# A helical minibinder against the AbiEi antitoxin C-terminal domain

The starting design is a 68-residue minibinder that lays two helices against a bacterial AbiEi antitoxin C-terminal domain-containing protein.

Target: MNYLGEIYYVGLLSAAEYHGAAHQRSQIFQVVVAKNRRPIRCGKIKIDFIVRKNASKIPTQNRNTPAGIIKISTPEITALDLIGYARHCGGINNVATVLAELAEKIDSKRLVAAAKLSPIAWVQRLGYLLDLTVKGDKTEGIAAYVKNKFPVRIPLMPSNSIKGAKMDARWRVLINAKVEADI

Starting design: DRRRERIAFLRFFERNRRKVRRMKRRVRRSRSGRSSRRSNRGYRRLRRAILILILLHVAAERLFRRED

Predicted complex (target, then binder):
């Protein structure tokens, strides 16, 4: 079934699972939409709808299913969405764990393109977490992008005090939380 | 119990499928009776209902699929 008129994509941990990156299957199926929708609950089946206002501009991949074609966010958008919606994804430690596996699917050029569609604070946090959890050159493009934008300093964990936090100069992130990824 | 959950899902799914069928009939009657393509509200509601049915099916397949 290819219902192309609706603005949506399978995102977050559900998309990460399609990309082979989720460690543990979530009981909640996560769908990103442009306008708020009530969640669907039927026994153990749970579908949550998460709002991203620019969802219509987000690159997606089609996936065939027995029920029809569904849209899934690219690995690069999935990475940024995991940061921006970490509260829906088990928090920053789980996000860091998922990102470590998702990184193998990330293309550096597509990551820069995805960064340009996303708030700069998400890019700053993503760059910091990718550098912390993976080896390789995935972050060079977004690091140049962040350097060019020269954004304000932002906390790694917005809900925490920044008192005494050191700054990561590359990403301009105040390190106000310890990240414990299970990798 | 997975069997009980699957039966409950199938009943819920069928209720939604019947809802979509009723909406399809209502949209067809509106187009036929008035010859109006401006009934975009009814068409948008049908599109959303069909999408929800697809998402339910996909979510159920992931939940009830065997690991291997």
């Amino acid at each position: 079934m290819n219902y192309l008129g609706e603005i949506y994509y399978v995102g977050l941990l559900s998309a990460a699972e399609y990309h082979g990156a989720a460690h543990q299957r979530s009981q909640i199926f996560q769908v990103v939409v442009a306008k708020n929708r009530r969640p669907i609950r039927c026994g153990k089946i749970k579908i949550d709808f998460i709002v991203r206002k620019n969802a219509s501009k987000i690159p997606t991949q089609n996936r065939n299913t027995p029920a029809g074609i569904i849209k899934i966010s690219t690995p690069e958008i999935t990475a940024l969405d995991l940061i921006g919606y970490a509260r829906h994804c088990g928090g920053i430690n789980n996000v860091a764990t998922v990102l470590a596996e998702l990184a193998e699917k990330i293309d550096s050029k597509r990551l820069v393109a995805a960064a340009k569609l996303s708030p700069i604070a998400w890019v700053q946090r993503l760059g910091y977490l990718l550098d912390l959890t993976v080896k390789g050159d995935k972050t060079e493009g977004i690091a140049a992008y962040v350097k060019n934008k020269f954004p304000v300093r932002i906390p790694l964990m917005p809900s925490n005090s920044i008192k005494g936090a050191k700054m990561d100069a590359r990403w301009r992130v105040l390190i106000n939380a310890k990240v414990e990824a299970d990798i | 119990d997975r069997r009980r959950e699957r039966i409950a899902f199938l009943r819920f799914f069928e209720r939604n499928r019947r809802k979509v069928r009723r909406m399809k009939r209502r949209v067809r009657r509106s187009r036929s009776g008035r010859s109006s393509r401006r009934s975009n509200r009814g068409y948008r509601r049908l599109r959303r209902a069909i999408l929800i049915l697809i998402l339910l099916h996909v979510a159920a397949e992931r939940l009830f699929r065997r690991e291997d």

Helix 2 makes most of the contact, running across the target's strand residues Phe29, Val31, Ile40 and Ile47. Its Arg47 and Arg48 form salt bridges with target Glu6, and its Arg62 with target Glu17. Helix 1 rests Phe9 and Phe12 on the target's Ile40 to Ile45 stretch and pairs Glu5 with target Lys44.

All structures and binding outcomes here are computed, and none is measured. Each step alters the incumbent, the best design so far, and is judged against it. Substitutions always refer to the binder.

## Helix 2 and the strands beneath it

F64Y is predicted to be neutral. Binder Phe64 lies against target Ile45, whereas tyrosine only grazes it, and binder Phe12 loses contact with target Ile40. Neither contact seems decisive, and the starting design stays.

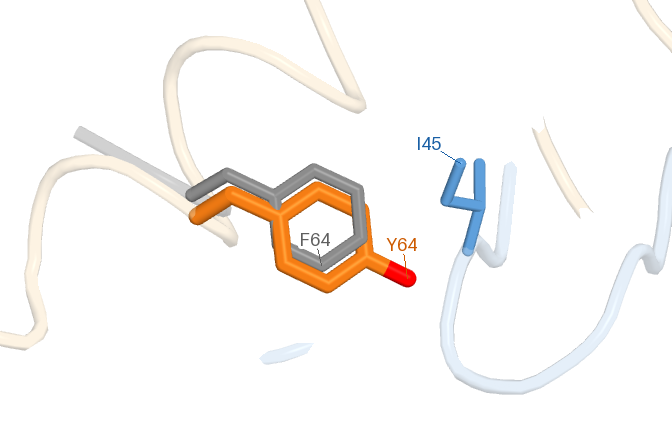
F64Y beside target Ile45, with the old side chain gray, the new one orange and target residues blue, as in all the close-ups. Dashes in these pictures mark polar contacts in a single prediction; some don't hold up in repeat predictions, and the text doesn't count them.

With L46P, L55E and E61M together, predicted affinity is far lower. The model cannot place this variant reliably, so its contacts are unknown. Proline tends to break helices, and glutamate brings a charge to where binder Leu55 meets nonpolar target Val31. Either could be costly, but this step cannot separate them from the change beside target Pro66.

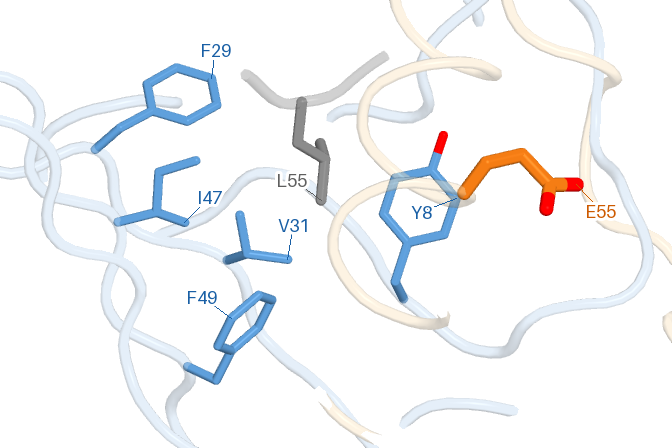
L55E, laid onto the earlier design's pose, with target Tyr8, Phe29, Val31, Ile47 and Phe49.

The combination H57D, R65M and E67R scores level with the incumbent. Binder Asp57 keeps the histidine's contact with target Ala67 but not with Pro66. The two loop positions, previously just brushing target Glu17 and Arg25, now make no lasting contact, so they probably had little to lose.

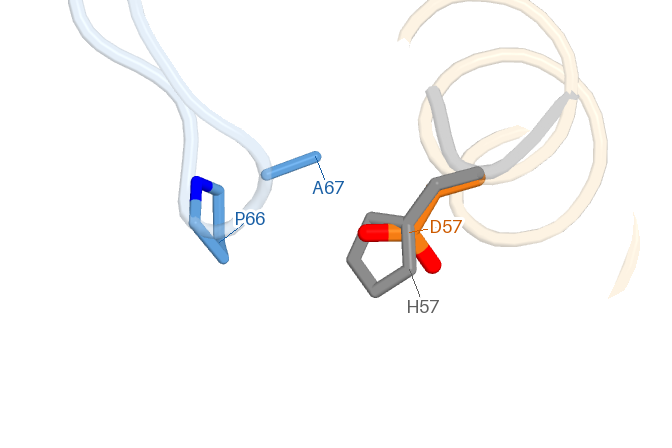
H57D next to target Pro66 and Ala67.

F12Y, I50M and L56F make the design less likely to bind, by the model. No dependable pose emerges. The original residues touch target Ile40 and Cys42, Met1 and Tyr3, and Ile47, respectively. An aromatic ring may crowd the space that suits Leu56, though any of the three could be responsible.

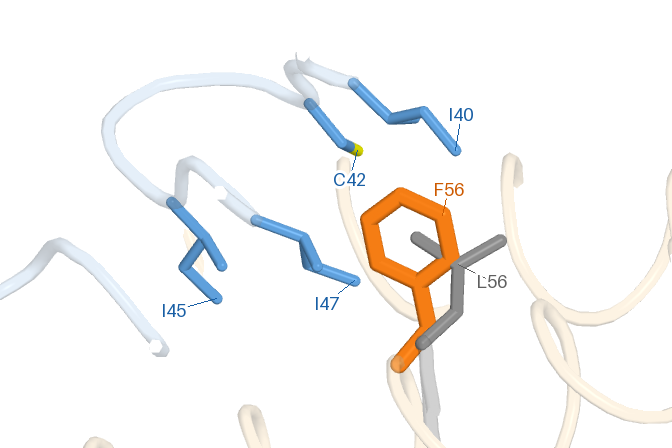
L56F among target Ile40, Cys42, Ile45 and Ile47.

## Around the target's Pro66 to Ile70 stretch

I54R leaves predicted affinity about unchanged. Binder Ile54 touches target Met1, while the longer arginine reaches Ala67 and Ile70 and hydrogen-bonds to the backbone of Ala67 and Ile69. Such bonds replace bonds to water, which may be why they bring no net gain.

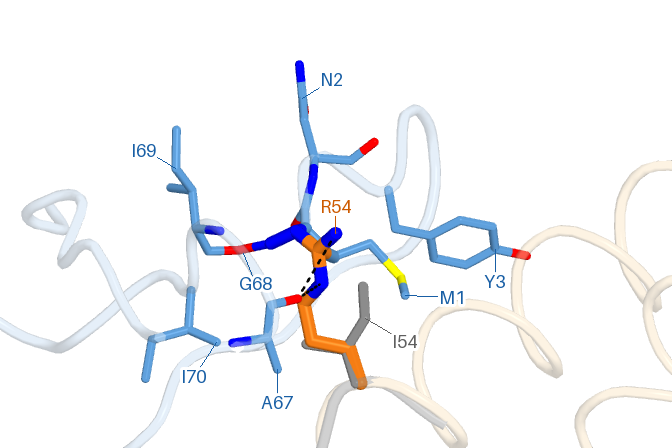
I54R with target Met1 to Tyr3 and Ala67 to Ile70.

The predicted effect of V58I, A60N and R62I is strongly negative. The resulting pose is too uncertain to read. Isoleucine adds bulk where binder Val58 already meets target Phe29, Thr65 and Ile70, and removing Arg62 rules out its salt bridge with target Glu17. Both are plausible causes, as is the polar Asn60 near target Ile45.

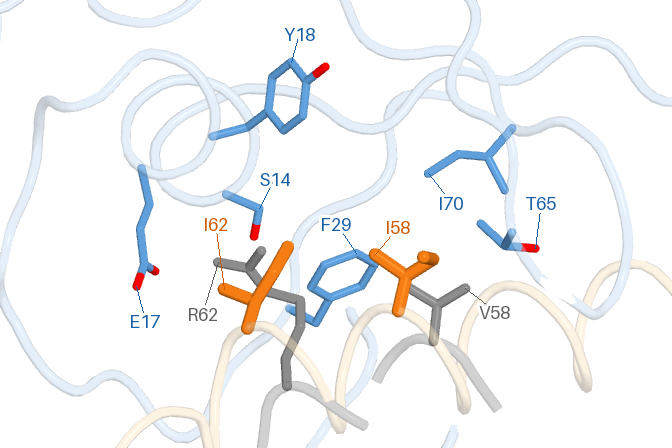
R62I and V58I with target Ser14, Glu17, Tyr18, Phe29, Thr65 and Ile70.

H57G is predicted to be beneficial and becomes the incumbent. Glycine gives up most of the histidine's contact with target Pro66 and Ala67, while binder Arg47 gains target Asn2 and binder Leu51 gains Tyr3. Glycine usually destabilizes a helix, but here removing the side chain may let helix 2 settle better. That would also fit the lack of gain with Asp57, which still leans on Ala67.

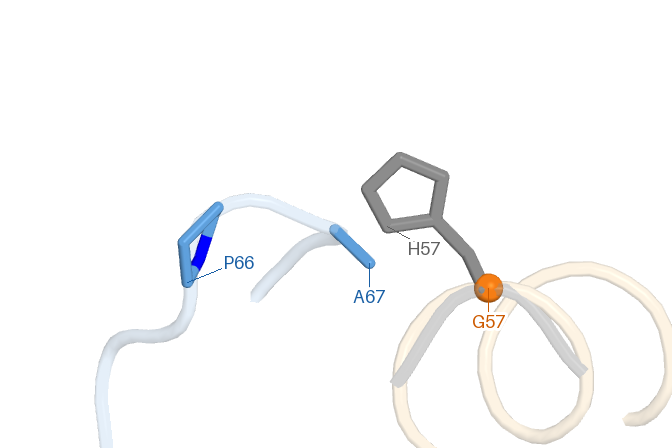
H57G beside target Pro66 and Ala67.

## The central strands and the turn at Gly43

F12E, I52N and V58A together score far above the incumbent, and all three are carried forward. Binder Glu12 keeps the phenylalanine's contact with target Cys42 and adds a hydrogen bond to the Gly43 backbone. Binder Asn52 still touches target Ile40, loses Phe49, and hydrogen-bonds to Arg37, which isoleucine could only lie against. Binder Ala58 keeps target Phe29 and Ile70 but releases Thr65.

Nearby, binder Leu55 gains target Tyr8 and Leu56 gains Ile40, while some contacts with the target's N-terminus disappear. The helix may be seating more snugly, with polar groups matched at its edge, but no single substitution can take the credit.

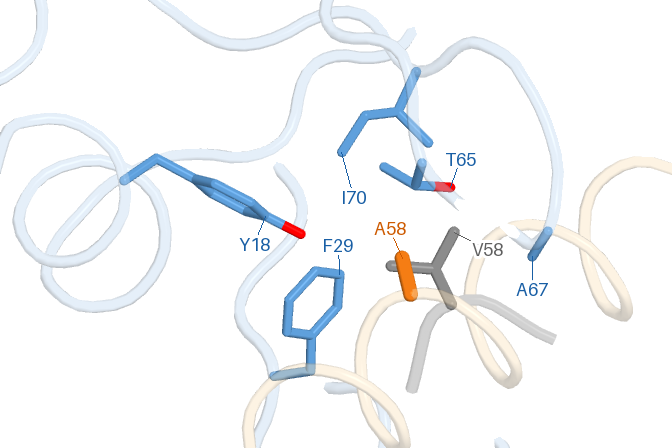
V58A with target Tyr18, Phe29, Thr65, Ala67 and Ile70.

After L55V, predicted affinity is much lower. Binder Leu55 spans target Tyr8, Val31 and Phe49, but the shorter valine meets only Val31 and Ile47. The Glu12 hydrogen bond and Arg48 salt bridge also go, although binder Arg47 takes over at target Glu6. Leucine's reach into this hydrophobic patch appears to steady the wider interface.

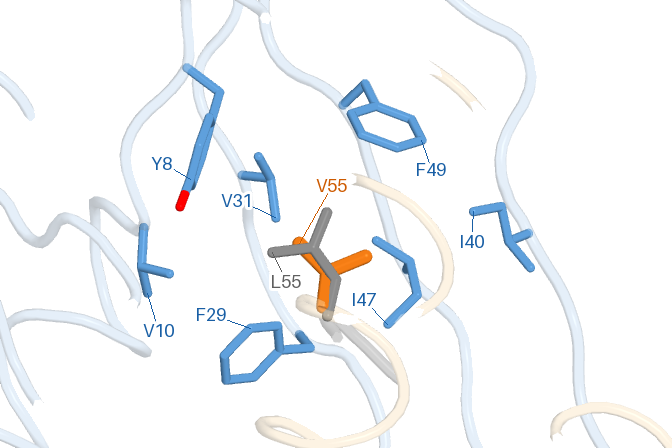
L55V among target Tyr8, Val10, Phe29, Val31, Ile40, Ile47 and Phe49.

F9I scores below the incumbent. Both side chains touch target Cys42 and Ile45, so the local contacts do not explain the drop. Elsewhere some contacts form, but binder Glu12 loses its bond to target Gly43 and binder Leu56 leaves Ile40. The ring may help hold the helices in position.

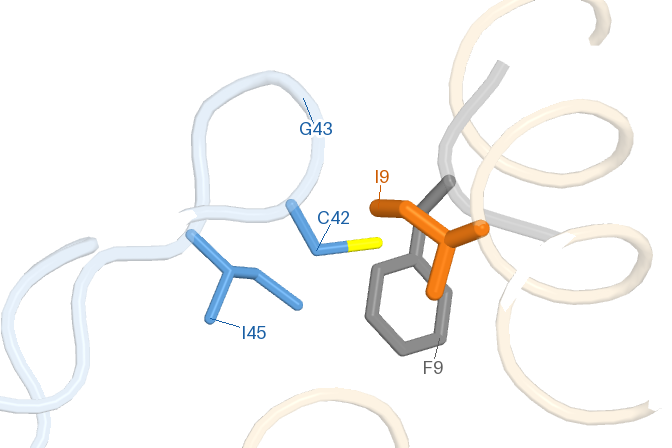
F9I against target Cys42, Gly43 and Ile45.

## The loops flanking helix 2

For L63Y, the predicted effect is negligible. Tyrosine keeps the leucine's contacts with target Arg25, Gln27 and Ile45, and adds Ser26 and a backbone hydrogen bond with Arg25. Binder Ala59 loses target Ile45. This edge seems to have room for a ring without rewarding it, and Leu63 stays.

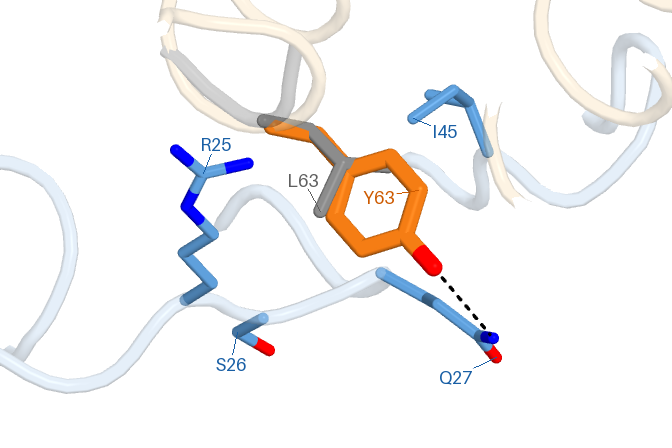
L63Y with target Arg25, Ser26, Gln27 and Ile45.

I54L scores about the same as the incumbent. Leucine extends the contact from target Gly68 to Ala67 and Ile70, while binder Arg65 loses its salt bridge with target Glu17. Together with the earlier arginine, this suggests a tolerant position.

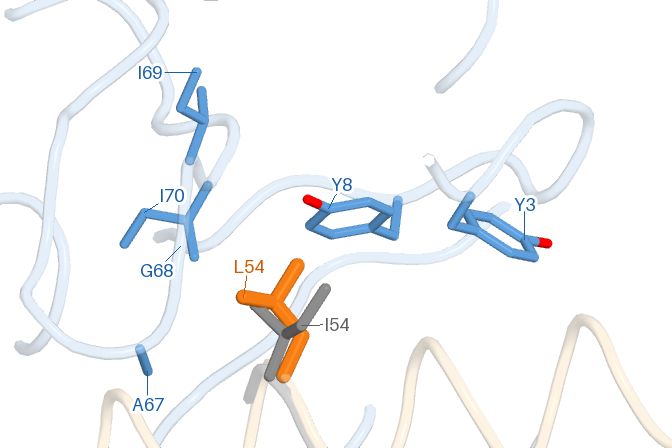
I54L with target Tyr3, Tyr8 and Ala67 to Ile70.

## The hydrophobic center and its border at Ile40

L55V, A59G and R62Q are predicted to be deleterious together. Binder Val55 again misses target Phe49, and Gly59 hardly reaches Phe29 and Ile45, which alanine covers. Binder Gln62 stays near target Glu17 and Tyr18 and hydrogen-bonds to the Ser14 backbone, but cannot form a salt bridge. L55V alone costs more, so the other two cannot be assumed harmful.

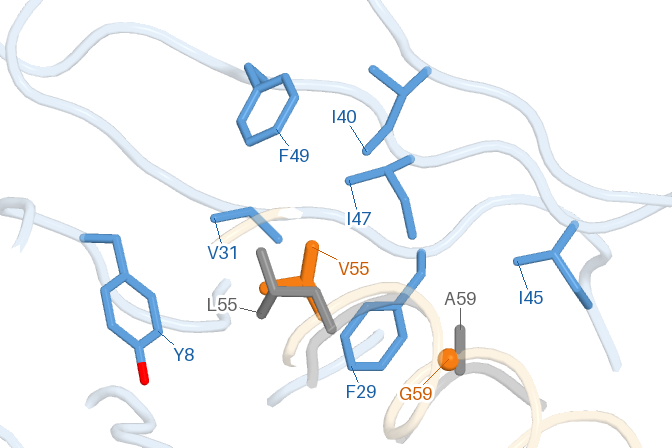
L55V and A59G with target Tyr8, Phe29, Val31, Ile40, Ile45, Ile47 and Phe49.

With N52H, L56F and A58K, the design is far less likely to bind, by the model. It has no trustworthy placement. All three side chains grow: histidine may disrupt the hydrogen bond to target Arg37, phenylalanine may crowd Ile40, Cys42 and Ile47, and lysine brings a charge toward Phe29 and Ile70. Their separate effects are unknown.

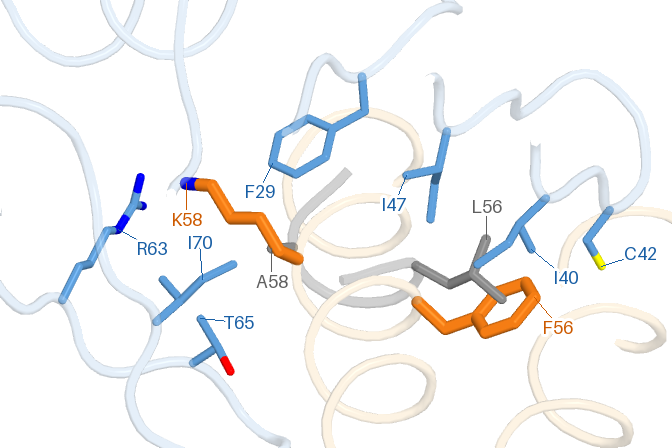
A58K and L56F with target Phe29, Ile40, Cys42, Ile47, Arg63, Thr65 and Ile70.

N16W is neutral in the prediction. Binder Asn16 skims target Cys42, whereas tryptophan lies against both Ile40 and Cys42. The binder already covers these residues, so more contact may add little, and the asparagine stays.

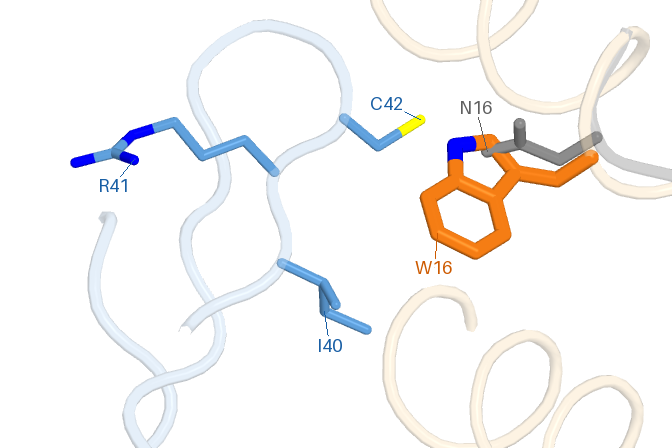
N16W beside target Ile40, Arg41 and Cys42.

## What this target wants from a binder

The best design carries F12E, I52N, H57G and V58A. It scores far above the start, and its predicted interface is confident.

Final design: DRRRERIAFLREFERNRRKVRRMKRRVRRSRSGRSSRRSNRGYRRLRRAILNLILLGAAAERLFRRED

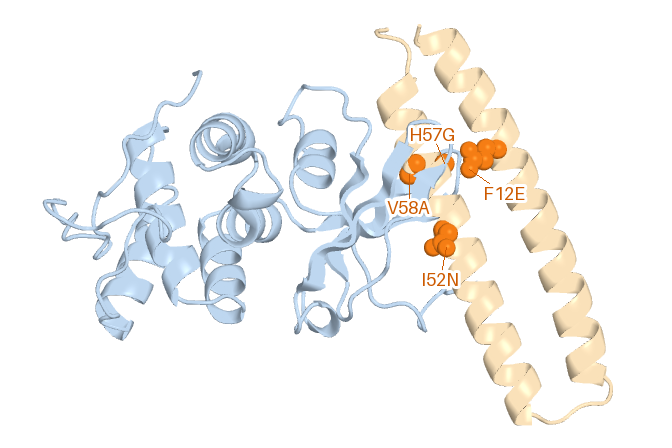
The final complex, with the target pale blue, the binder pale orange and side chains that differ from the start as orange spheres.

The predictions favor a closely fitted hydrophobic center. Binder Leu55 reaching target Tyr8, Val31 and Phe49, and Phe9 over target Cys42 and Ile45, have the clearest support, since a smaller replacement for either lowers predicted affinity. Binder Leu56 completes this surface, and both variants with phenylalanine there fare worse.

Near target Ala67 and Ile70, the model prefers small side chains: glycine at binder position 57 and, on evidence from combined substitutions only, alanine at 58. Around the center, the best design matches polar groups, with binder Glu12 to the target's Gly43 backbone, Asn52 to Arg37, Glu5 to Lys44, Arg48 to Glu6, and Arg62 and Arg65 to Glu17. Their individual worth is untested.

Binder positions 16, 54, 63 and 64 accept the changes tried without predicted gain. The predictions argue against shortening Leu55 or trading Phe9 for isoleucine and, less directly, against adding bulk or charge over the target's nonpolar strands.